The target is a eukaryotic TBP-domain-containing protein.

Target sequence: MRIREPKTTALIFASGKMVVTGAKSEDDSKLAARKYARIIQKLGFQSKFTDFKIQNIVGSCDVRFPIRLEGLAYSHGHFSSYEPELFPGLIYRMVKPKIVLLIFVSGKIVLTGAKVREEIYQAFQHIYPVLLEFRKP

Starting minibinder: SPELRAKLEAFARELQALIRNGGDLRELMRLLDRFFESFDGERLTESEQFMYDKILAEAAQAIREAIERQ

Co-folded model of the target and the binder:
Amino acid sequence: MRIREPKTTALIFASGKMVVTGAKSEDDSKLAARKYARIIQKLGFQSKFTDFKIQNIVGSCDVRFPIRLEGLAYSHGHFSSYEPELFPGLIYRMVKPKIVLLIFVSGKIVLTGAKVREEIYQAFQHIYPVLLEFRKP
Amino acid sequence: SPELRAKLEAFARELQALIRNGGDLRELMRLLDRFFESFDGERLTESEQFMYDKILAEAAQAIREAIERQ
């Protein structure tokens, strides 16, 4: 089983706020943000990098087996939002770590809302036994 | 591959349109599901992977924001 770590991506807004995604660490995110701010300054804009923070680290993986979302939602209803007639995934709001997981029937998993990479690994470590319990034969 | 790049660009445009139209959670989740299916098993170049990861990160952010609004 493989956890995908997307490359760092910076989204720069007119307000000067920067969203950096796919970072492996806080240091990588700060380096990427600094590179983009310097490029903007060289183009002659009066921009200032004044409010840097990591907004979101996204984890993605494929467990390579389909998931019985109905059973998962029933067993873990307090954490789950599942409306199968409206969309094809389950939204799992993990409390510790505080991570939102998007779980698809196909076995594709997205983990969002992490501030540090370790939260992605911890959330996956917690959810994986649940995914196994509800795999489709 | 020009086909893979065209697909990535189409998904990027569709995502931005959904976000401009209010970022409906159900539509965003359907888009992400189709996105995964469209590239399942594909080998992407470095630049294609960058586009893929950017779309994924932006979609995930939009979905999280939509969840917080509901």
């Amino acid at each position: 089983m493989r956890i995908r770590e997307p490359k760092t991506t910076a989204l720069i807004f007119a307000s000067g706020k920067m969203v950096v995604t796919g970072a492996k660490s806080e240091d990588d995110s700060k380096l990427a943000a600094r590179k983009y701010a310097r490029i903007i300054q060289k183009l002659g804009f009066q921009s200032k990098f004044t409010d840097f923070k990591i907004q979101n680290i996204v984890g993605s993986c494929d467990v390579r087996f389909p998931i019985r979302l109905e059973g998962l939602a029933y067993s873990h209803g307090h954490f789950s939002s599942y409306e199968p007639e409206l969309f094809p995934g389950l939204i799992y709001r993990m409390v510790k770590p505080k991570i939102v997981l998007l779980i698809f029937v196909s076995g594709k998993i997205v983990l969002t809302g992490a501030k540090v990479r370790e939260e992605i690994y911890q959330a996956f470590q917690h959810i994986y036994p649940v995914l196994l319990e509800f795999r489709k034969p | 591959s020009p086909e893979l790049r065209a697909k990535l660009e189409a998904f990027a445009r569709e995502l931005q349109a959904l976000i401009r139209n209010g970022g409906d959670l159900r539509e965003l989740m359907r888009l992400l599901d189709r996105f995964f299916e469209s590239f399942d098993g594909e080998r992407l170049t470095e630049s294609e992977q960058f586009m893929y990861d950017k779309i994924l990160a932006e979609a995930a952010q939009a979905i999280r924001e939509a969840i917080e609004r509901q």

All structures and outcomes here come from computed predictions, not from measurements.

The first design makes the binder swaps Arg30Met+Phe50His+Ala60Tyr. Arg30, on helix 2, hydrogen-bonds to the backbone of target Leu86; on helix 3, Phe50 has no steady partner and Ala60 rests on target Val58. The modelled interaction gets far weaker, with no reliable placement of the binder. Crowding by tyrosine or the loss of the arginine could be responsible.

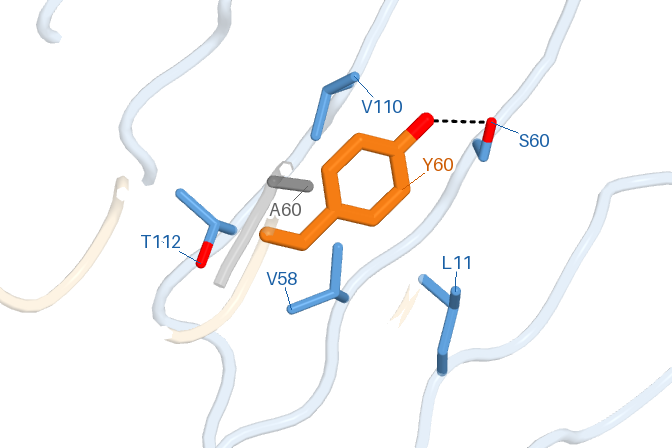
Ala60Tyr near target Val58 and Thr112, with the old side chain gray, the new one orange and target residues blue. The close-ups each come from a single predicted structure, whose polar contacts are dashed; some don't hold up in repeat predictions, and the text doesn't count them.

Met29Glu+Ala60Glu+Gln61Ser alters a methionine nestled among target Phe87, Gly89, Leu102 and Phe104, the alanine on target Val58, and a glutamine hydrogen-bonded to target Asn56. Predicted affinity decreases sharply, and no convincing complex forms. Burying carboxylates against nonpolar surfaces is probably costly.

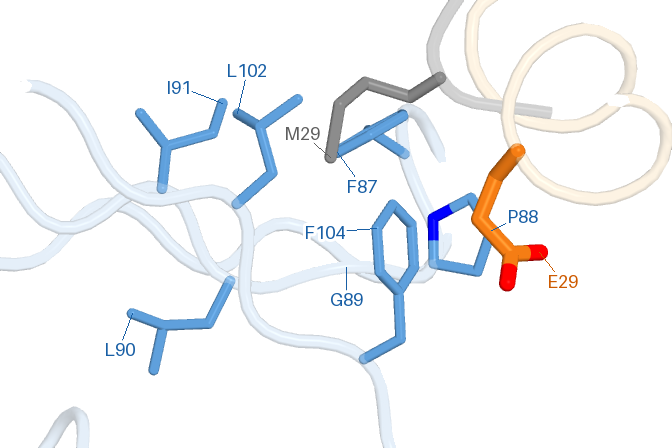
Met29Glu among target Phe87, Leu102 and Phe104.

Met29Phe+Leu32Asp+Phe36Asp replaces three residues that meet target Phe104, with Phe36 also reaching target Lys108 and Val110. The design comes out far behind in the prediction. Its placement is uncertain, plausibly because two charges interrupt the hydrophobic face of helix 2.

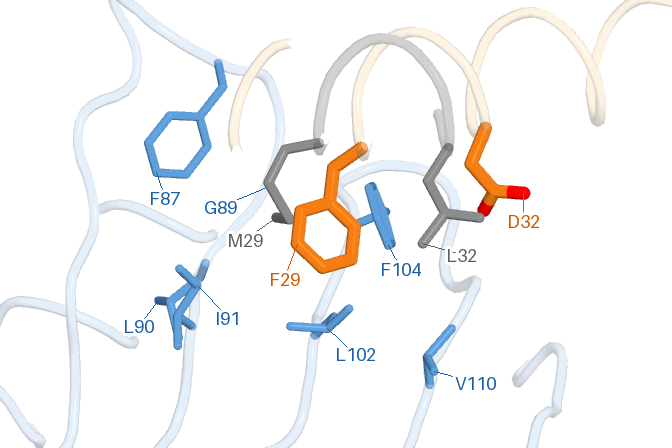
Met29Phe+Leu32Asp overlaid on the earlier pose, near target Phe87, Leu102 and Phe104.

In Tyr52Phe+Asp53Ala+Ala57Asn, only Ala57 starts with a steady partner, target Thr21. The swaps are expected to reduce affinity. The binder shifts, with Ala53 against target Phe13 and Asn57 grazing target Ser15 and Val58, so the new residues may suit the original seating less well.

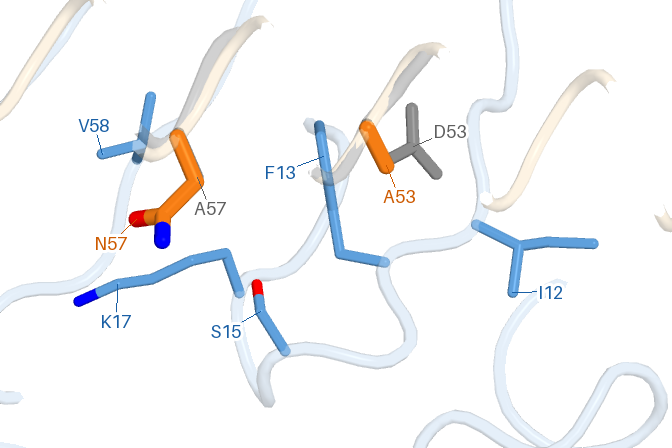
Asp53Ala+Ala57Asn near target Phe13, Ser15 and Val58, with the old binder overlaid on the new pose.

Arg26Phe+Glu46Thr+Ala60Gly changes an arginine lying on target Leu86 and Phe87, a glutamate without lasting contacts, and the alanine on target Val58. Predicted affinity decreases greatly. Phe26 meets target Glu83 and Leu86, Thr46 brushes target Glu26, and the Gly60 backbone hydrogen-bonds to target Thr112. An aromatic ring may be unwelcome at 26, though this design cannot isolate it.

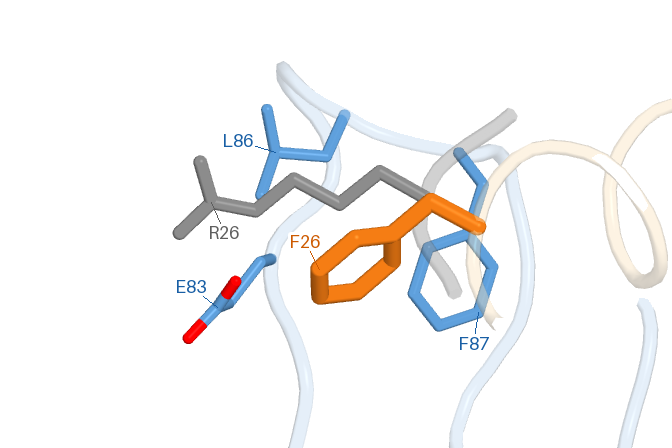
Arg26Phe beside target Glu83, Leu86 and Phe87.

Asp33Asn neutralizes a residue resting on target Pro88 and Phe104. The modelled interaction gets stronger, and the swap is carried forward. Asn33 keeps both partners, which suggests that an amide is cheaper than a similarly shaped carboxylate to shield from water against these rings.

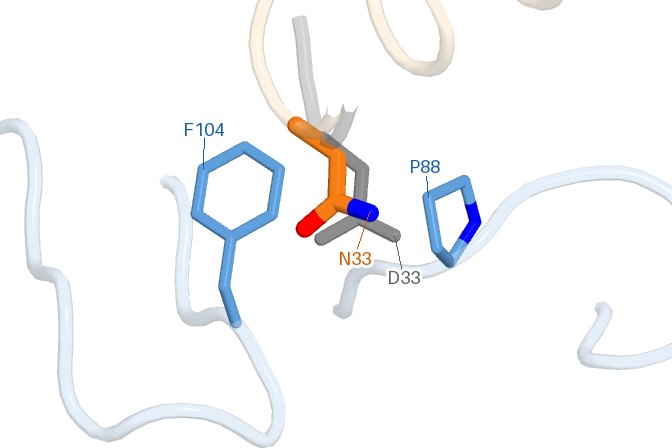
Asp33Asn against target Pro88 and Phe104.

Arg30Leu+Leu32Ile+Lys54Arg involves the hydrogen bond to target Leu86, the leucine on target Phe104, and a lysine skimming target Thr21. It is predicted to diminish binding relative to the best design so far. Leu30 lies on target Pro88, Ile32 keeps its partner, and Arg54 grazes target Val19 and Thr21. Binder Arg26 takes over the hydrogen bond, so the contacts offer no clear explanation.

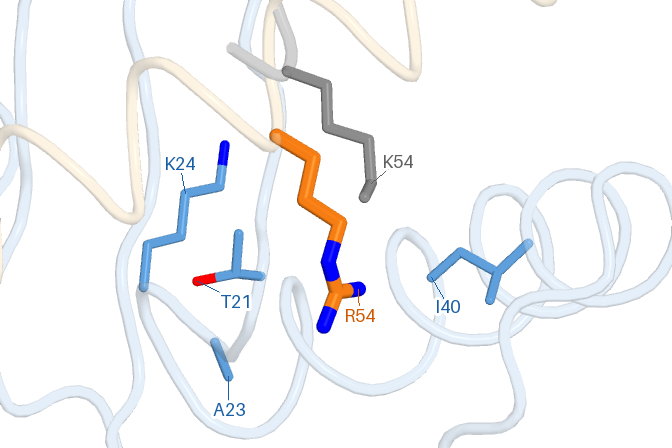
Lys54Arg near target Thr21.

Phe36Tyr+Asp40Asn+Ala60Val alters the ring on target Phe104, Lys108 and Val110, a loop aspartate that pairs with target Lys108 near the like-charged Asp62, and the alanine on target Val58. The modelled interaction gets much weaker. Tyr36 loses target Val110 and Asn40 cannot keep the salt bridge. These losses, or crowding at 60, may outweigh Val60 adding target Val110 and Thr112 and binder Arg64 reaching target Asn56.

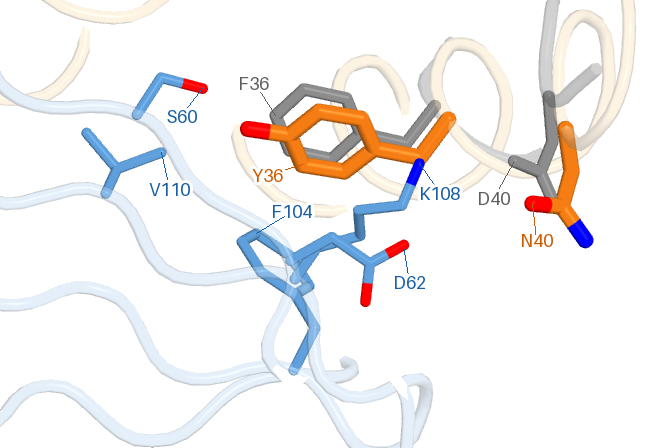
Phe36Tyr+Asp40Asn near target Asp62, Phe104, Lys108 and Val110.

Arg26Ala+Phe50Gln+Arg64Leu replaces the arginine on target Leu86 and Phe87, the unengaged Phe50, and an arginine on target Gly113. Predicted affinity increases, and all three swaps join Asn33. Ala26 only brushes its neighbors, while Leu64 settles on target Val100 and Thr112. Nonpolar packing at 64 and less bulk at 26 are both plausible contributors.

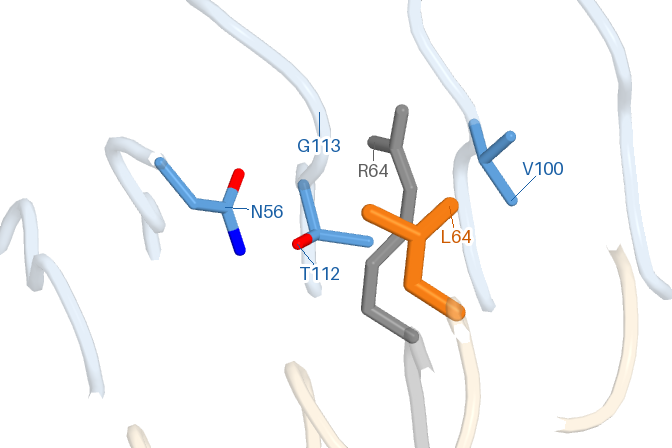
Arg64Leu near target Val100, Thr112 and Gly113.

Met29Leu+Leu32Tyr+Ala57Trp changes two residues on the patch around target Phe104 and an alanine now just touching target Val58. This design falls far behind in the prediction and has no dependable pose. The large rings may not fit, or branched leucine may fill methionine's space poorly.

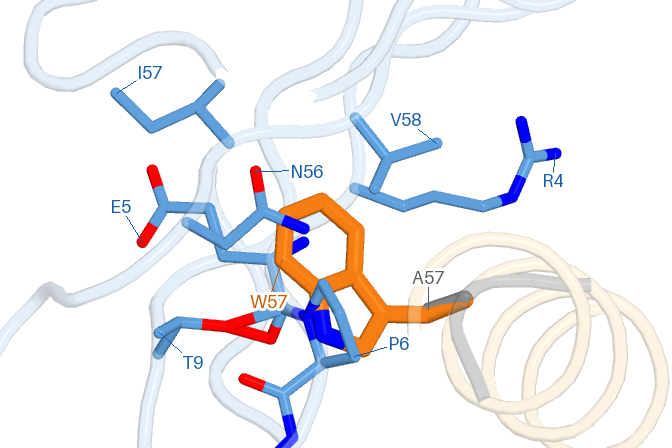
Ala57Trp overlaid on the earlier pose, near target Pro6, Asn56 and Val58.

Asp53Gln removes a charge from a residue that now lies on target Leu11 and Phe13. Predicted affinity is essentially unchanged, so Asp53 stays. Glutamine makes the same contacts, suggesting that the charge matters little here.

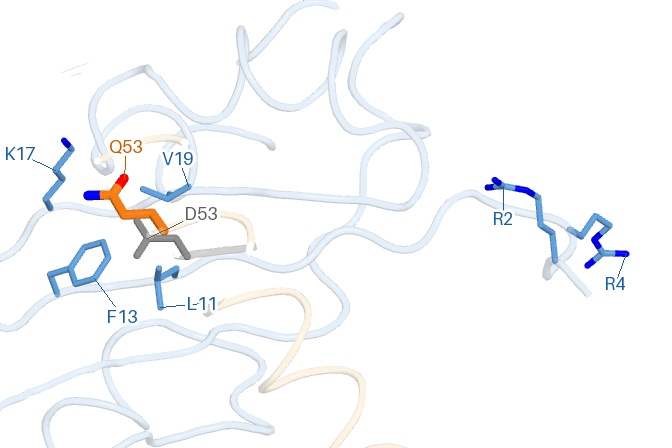
Asp53Gln beside target Leu11 and Phe13.

Gln61Ser shortens a side chain that leans on and hydrogen-bonds to target Asn56. The design comes out about level in the prediction, and Gln61 stays. Serine keeps the bond, which may be all this position needs, while binder residues 30, 53 and 57 pick up contacts.

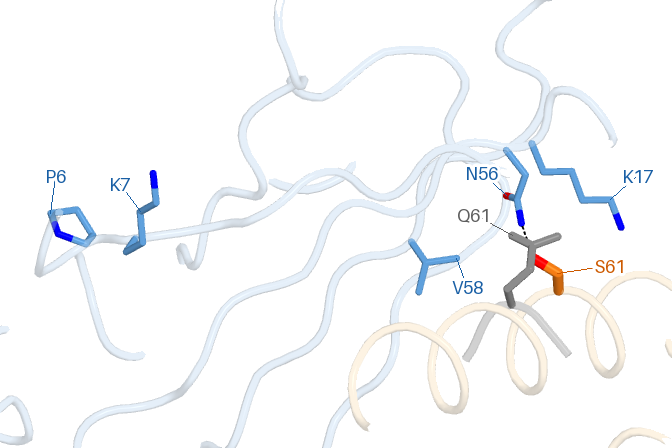
Gln61Ser near target Asn56 and Val58.

Ala26Leu+Asp53Glu+Ala60Leu enlarges residues at three target sites: Leu86 and Phe87, Leu11 and Phe13, and Val58. The swaps are expected to reduce affinity greatly. No trustworthy pose emerges, and one possible cause is that leucine at 60 holds helix 3 off the target's sheet.

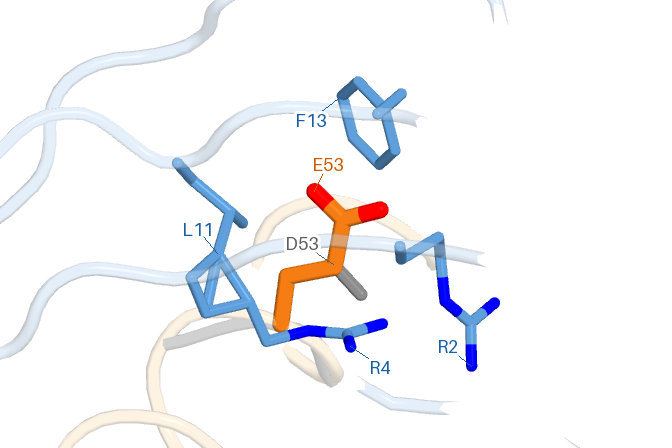
Asp53Glu overlaid on the earlier pose, near target Leu11 and Phe13.

Met29Asp+Leu32Phe+Ile67Gln changes two residues on the target's Phe104 patch and an isoleucine on target Ile91. Predicted affinity decreases steeply, and the binder cannot be placed with confidence. Polar groups at two hydrophobic contacts are a likely cause.

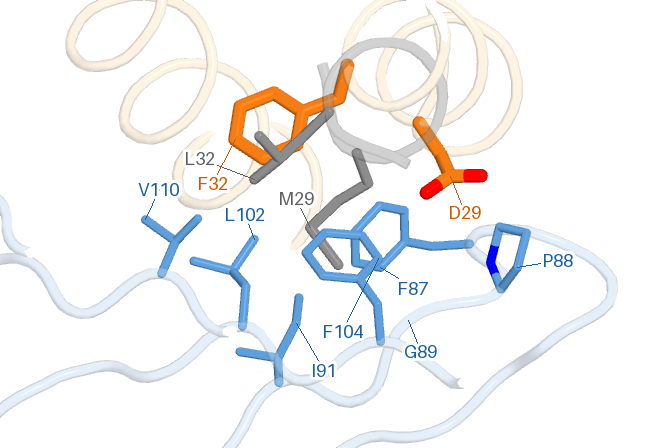
Met29Asp+Leu32Phe near target Phe87, Leu102 and Phe104.

Leu25Phe+Arg30Tyr+Leu56Phe replaces a leucine on target Ile91, the arginine at target Leu86 and Phe87, and a leucine grazing target Ser60 and Val110. The modelled interaction gets far weaker. Each ring touches more of the target, with Phe56 extending to target Val58 and Gly59, but Tyr30 lacks the backbone hydrogen bond. Extra contact apparently cannot offset that loss or the added bulk.

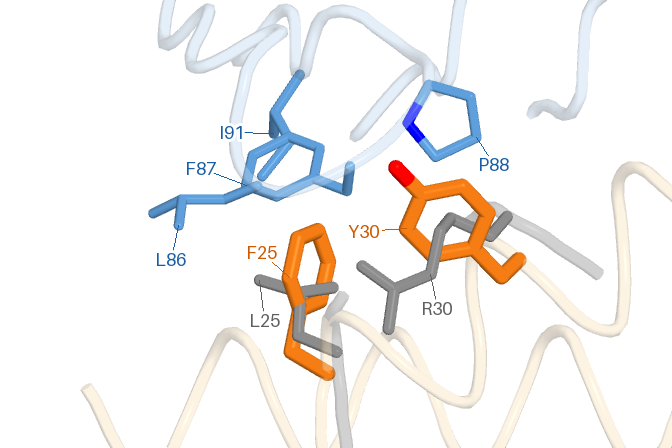
Leu25Phe+Arg30Tyr near target Leu86, Phe87, Pro88 and Ile91.

Ile67Leu moves the branch point of a side chain on target Ile91. Predicted affinity holds about steady, and Ile67 stays. Leucine makes the same contact, so either shape seems adequate.

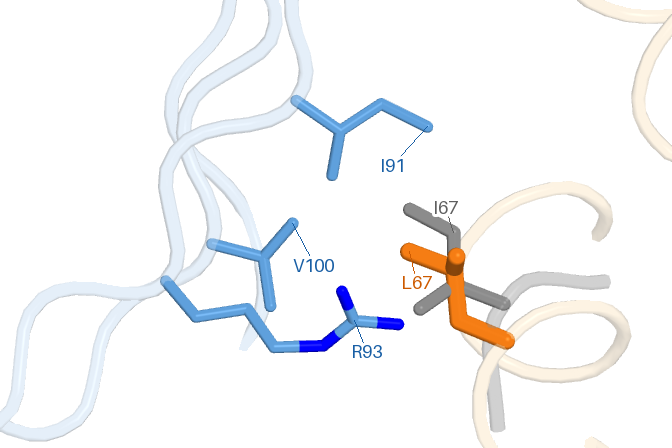
Ile67Leu beside target Ile91, Arg93 and Val100.

Ala26Phe puts a ring where alanine lightly touches target Leu86 and Phe87. This single swap is predicted to diminish binding greatly. Phe26 lies against both residues, so lost contact is not the explanation; bulk beside this target loop may disturb how the helix sits.

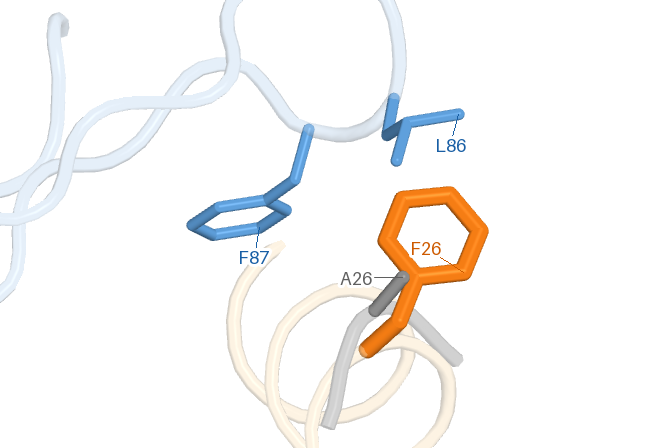
Ala26Phe beside target Leu86 and Phe87.

Gln49Glu+Leu56Ile+Ala60Gly changes a glutamine brushing target Arg4, the leucine grazing target Ser60 and Val110, and the alanine on target Val58. The design comes out ahead in the prediction, and all three swaps are kept. Glu49 has no steady partner, Ile56 sits more firmly on its two neighbors, and the Gly60 backbone hydrogen-bonds to target Thr112. Binder Ala26 and Arg30 also gain packing on target Phe87 and Pro88, respectively. Glycine may allow a closer approach, in which case its earlier setback probably reflects the accompanying Phe26.

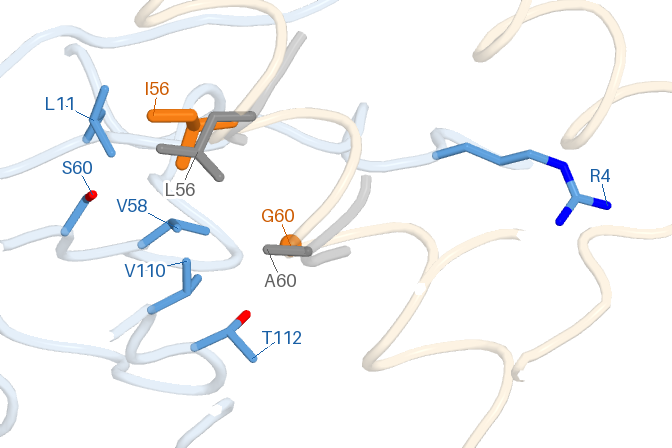
Leu56Ile+Ala60Gly near target Val58, Ser60, Val110 and Thr112.

Leu25Tyr+Ala26Met+Phe36Leu alters the leucine on target Ile91, the alanine on target Leu86 and Phe87, and the ring spanning target Phe104, Lys108 and Val110. Predicted affinity decreases by a wide margin. Tyr25 and Met26 keep the same partners, but Leu36 misses target Val110, Ile56 loses its packing and Arg30 leaves target Pro88. The binder appears to sit less snugly along both helices.

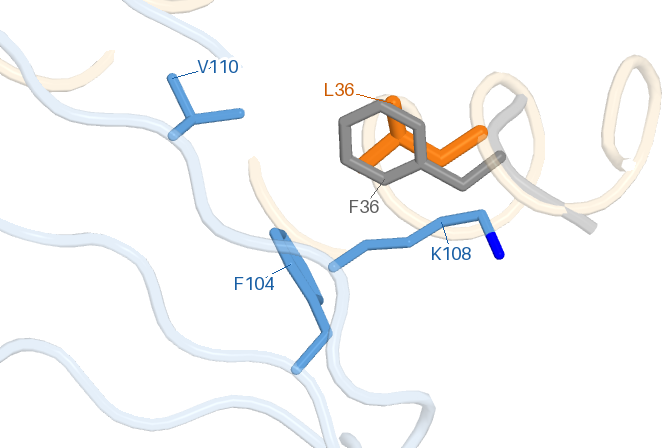
Phe36Leu near target Phe104, Lys108 and Val110.

The best design overall carries Arg26Ala+Asp33Asn+Gln49Glu+Phe50Gln+Leu56Ile+Ala60Gly+Arg64Leu. It comes out far ahead of the start in the prediction, with a confidently modelled interface.

Final sequence: SPELRAKLEAFARELQALIRNGGDLAELMRLLNRFFESFDGERLTESEEQMYDKIIAEAGQAILEAIERQ

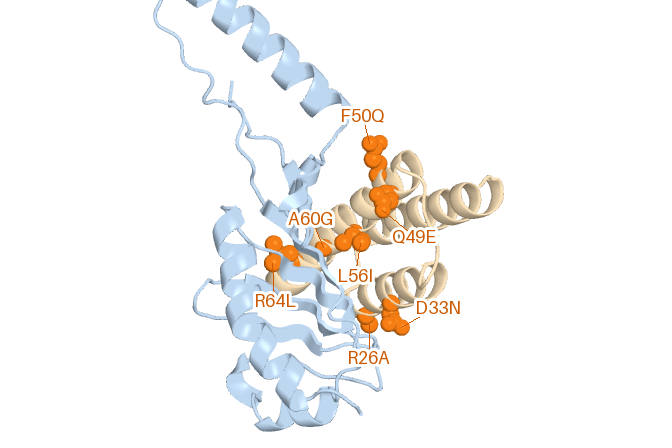
The final complex, with the target pale blue, the binder pale orange and side chains that differ from the start as orange spheres.

The predictions favor two helices fitted closely to the target's largely hydrophobic sheet and its Leu86 to Gly89 loop. On helix 2, Met29, Leu32 and Phe36 surround target Phe104, and neutral Asn33 is preferred to aspartate. Every design replacing one of those three hydrophobic residues falls behind, although always alongside other swaps. Arg30 and Asp40 appear worth keeping for their polar links to the target's Leu86 backbone and Lys108.

On helix 3, the favored combination is Gly60 against target Thr112, flanked by aliphatic side chains: Ile56 on target Val110, Ile63 on target Leu102 and Leu64 on target Val100. Ile67 joins Leu25 of helix 2 in covering target Ile91. The binder tolerates glutamine at 53, serine at 61 and leucine at 67.

The predictions argue against bulk at binder position 26, where phenylalanine alone is very costly. Less directly, they disfavor anything larger than alanine at 60, acidic residues at 29, 32 or 36, and extra aromatic rings on the binding face, even when these add contacts.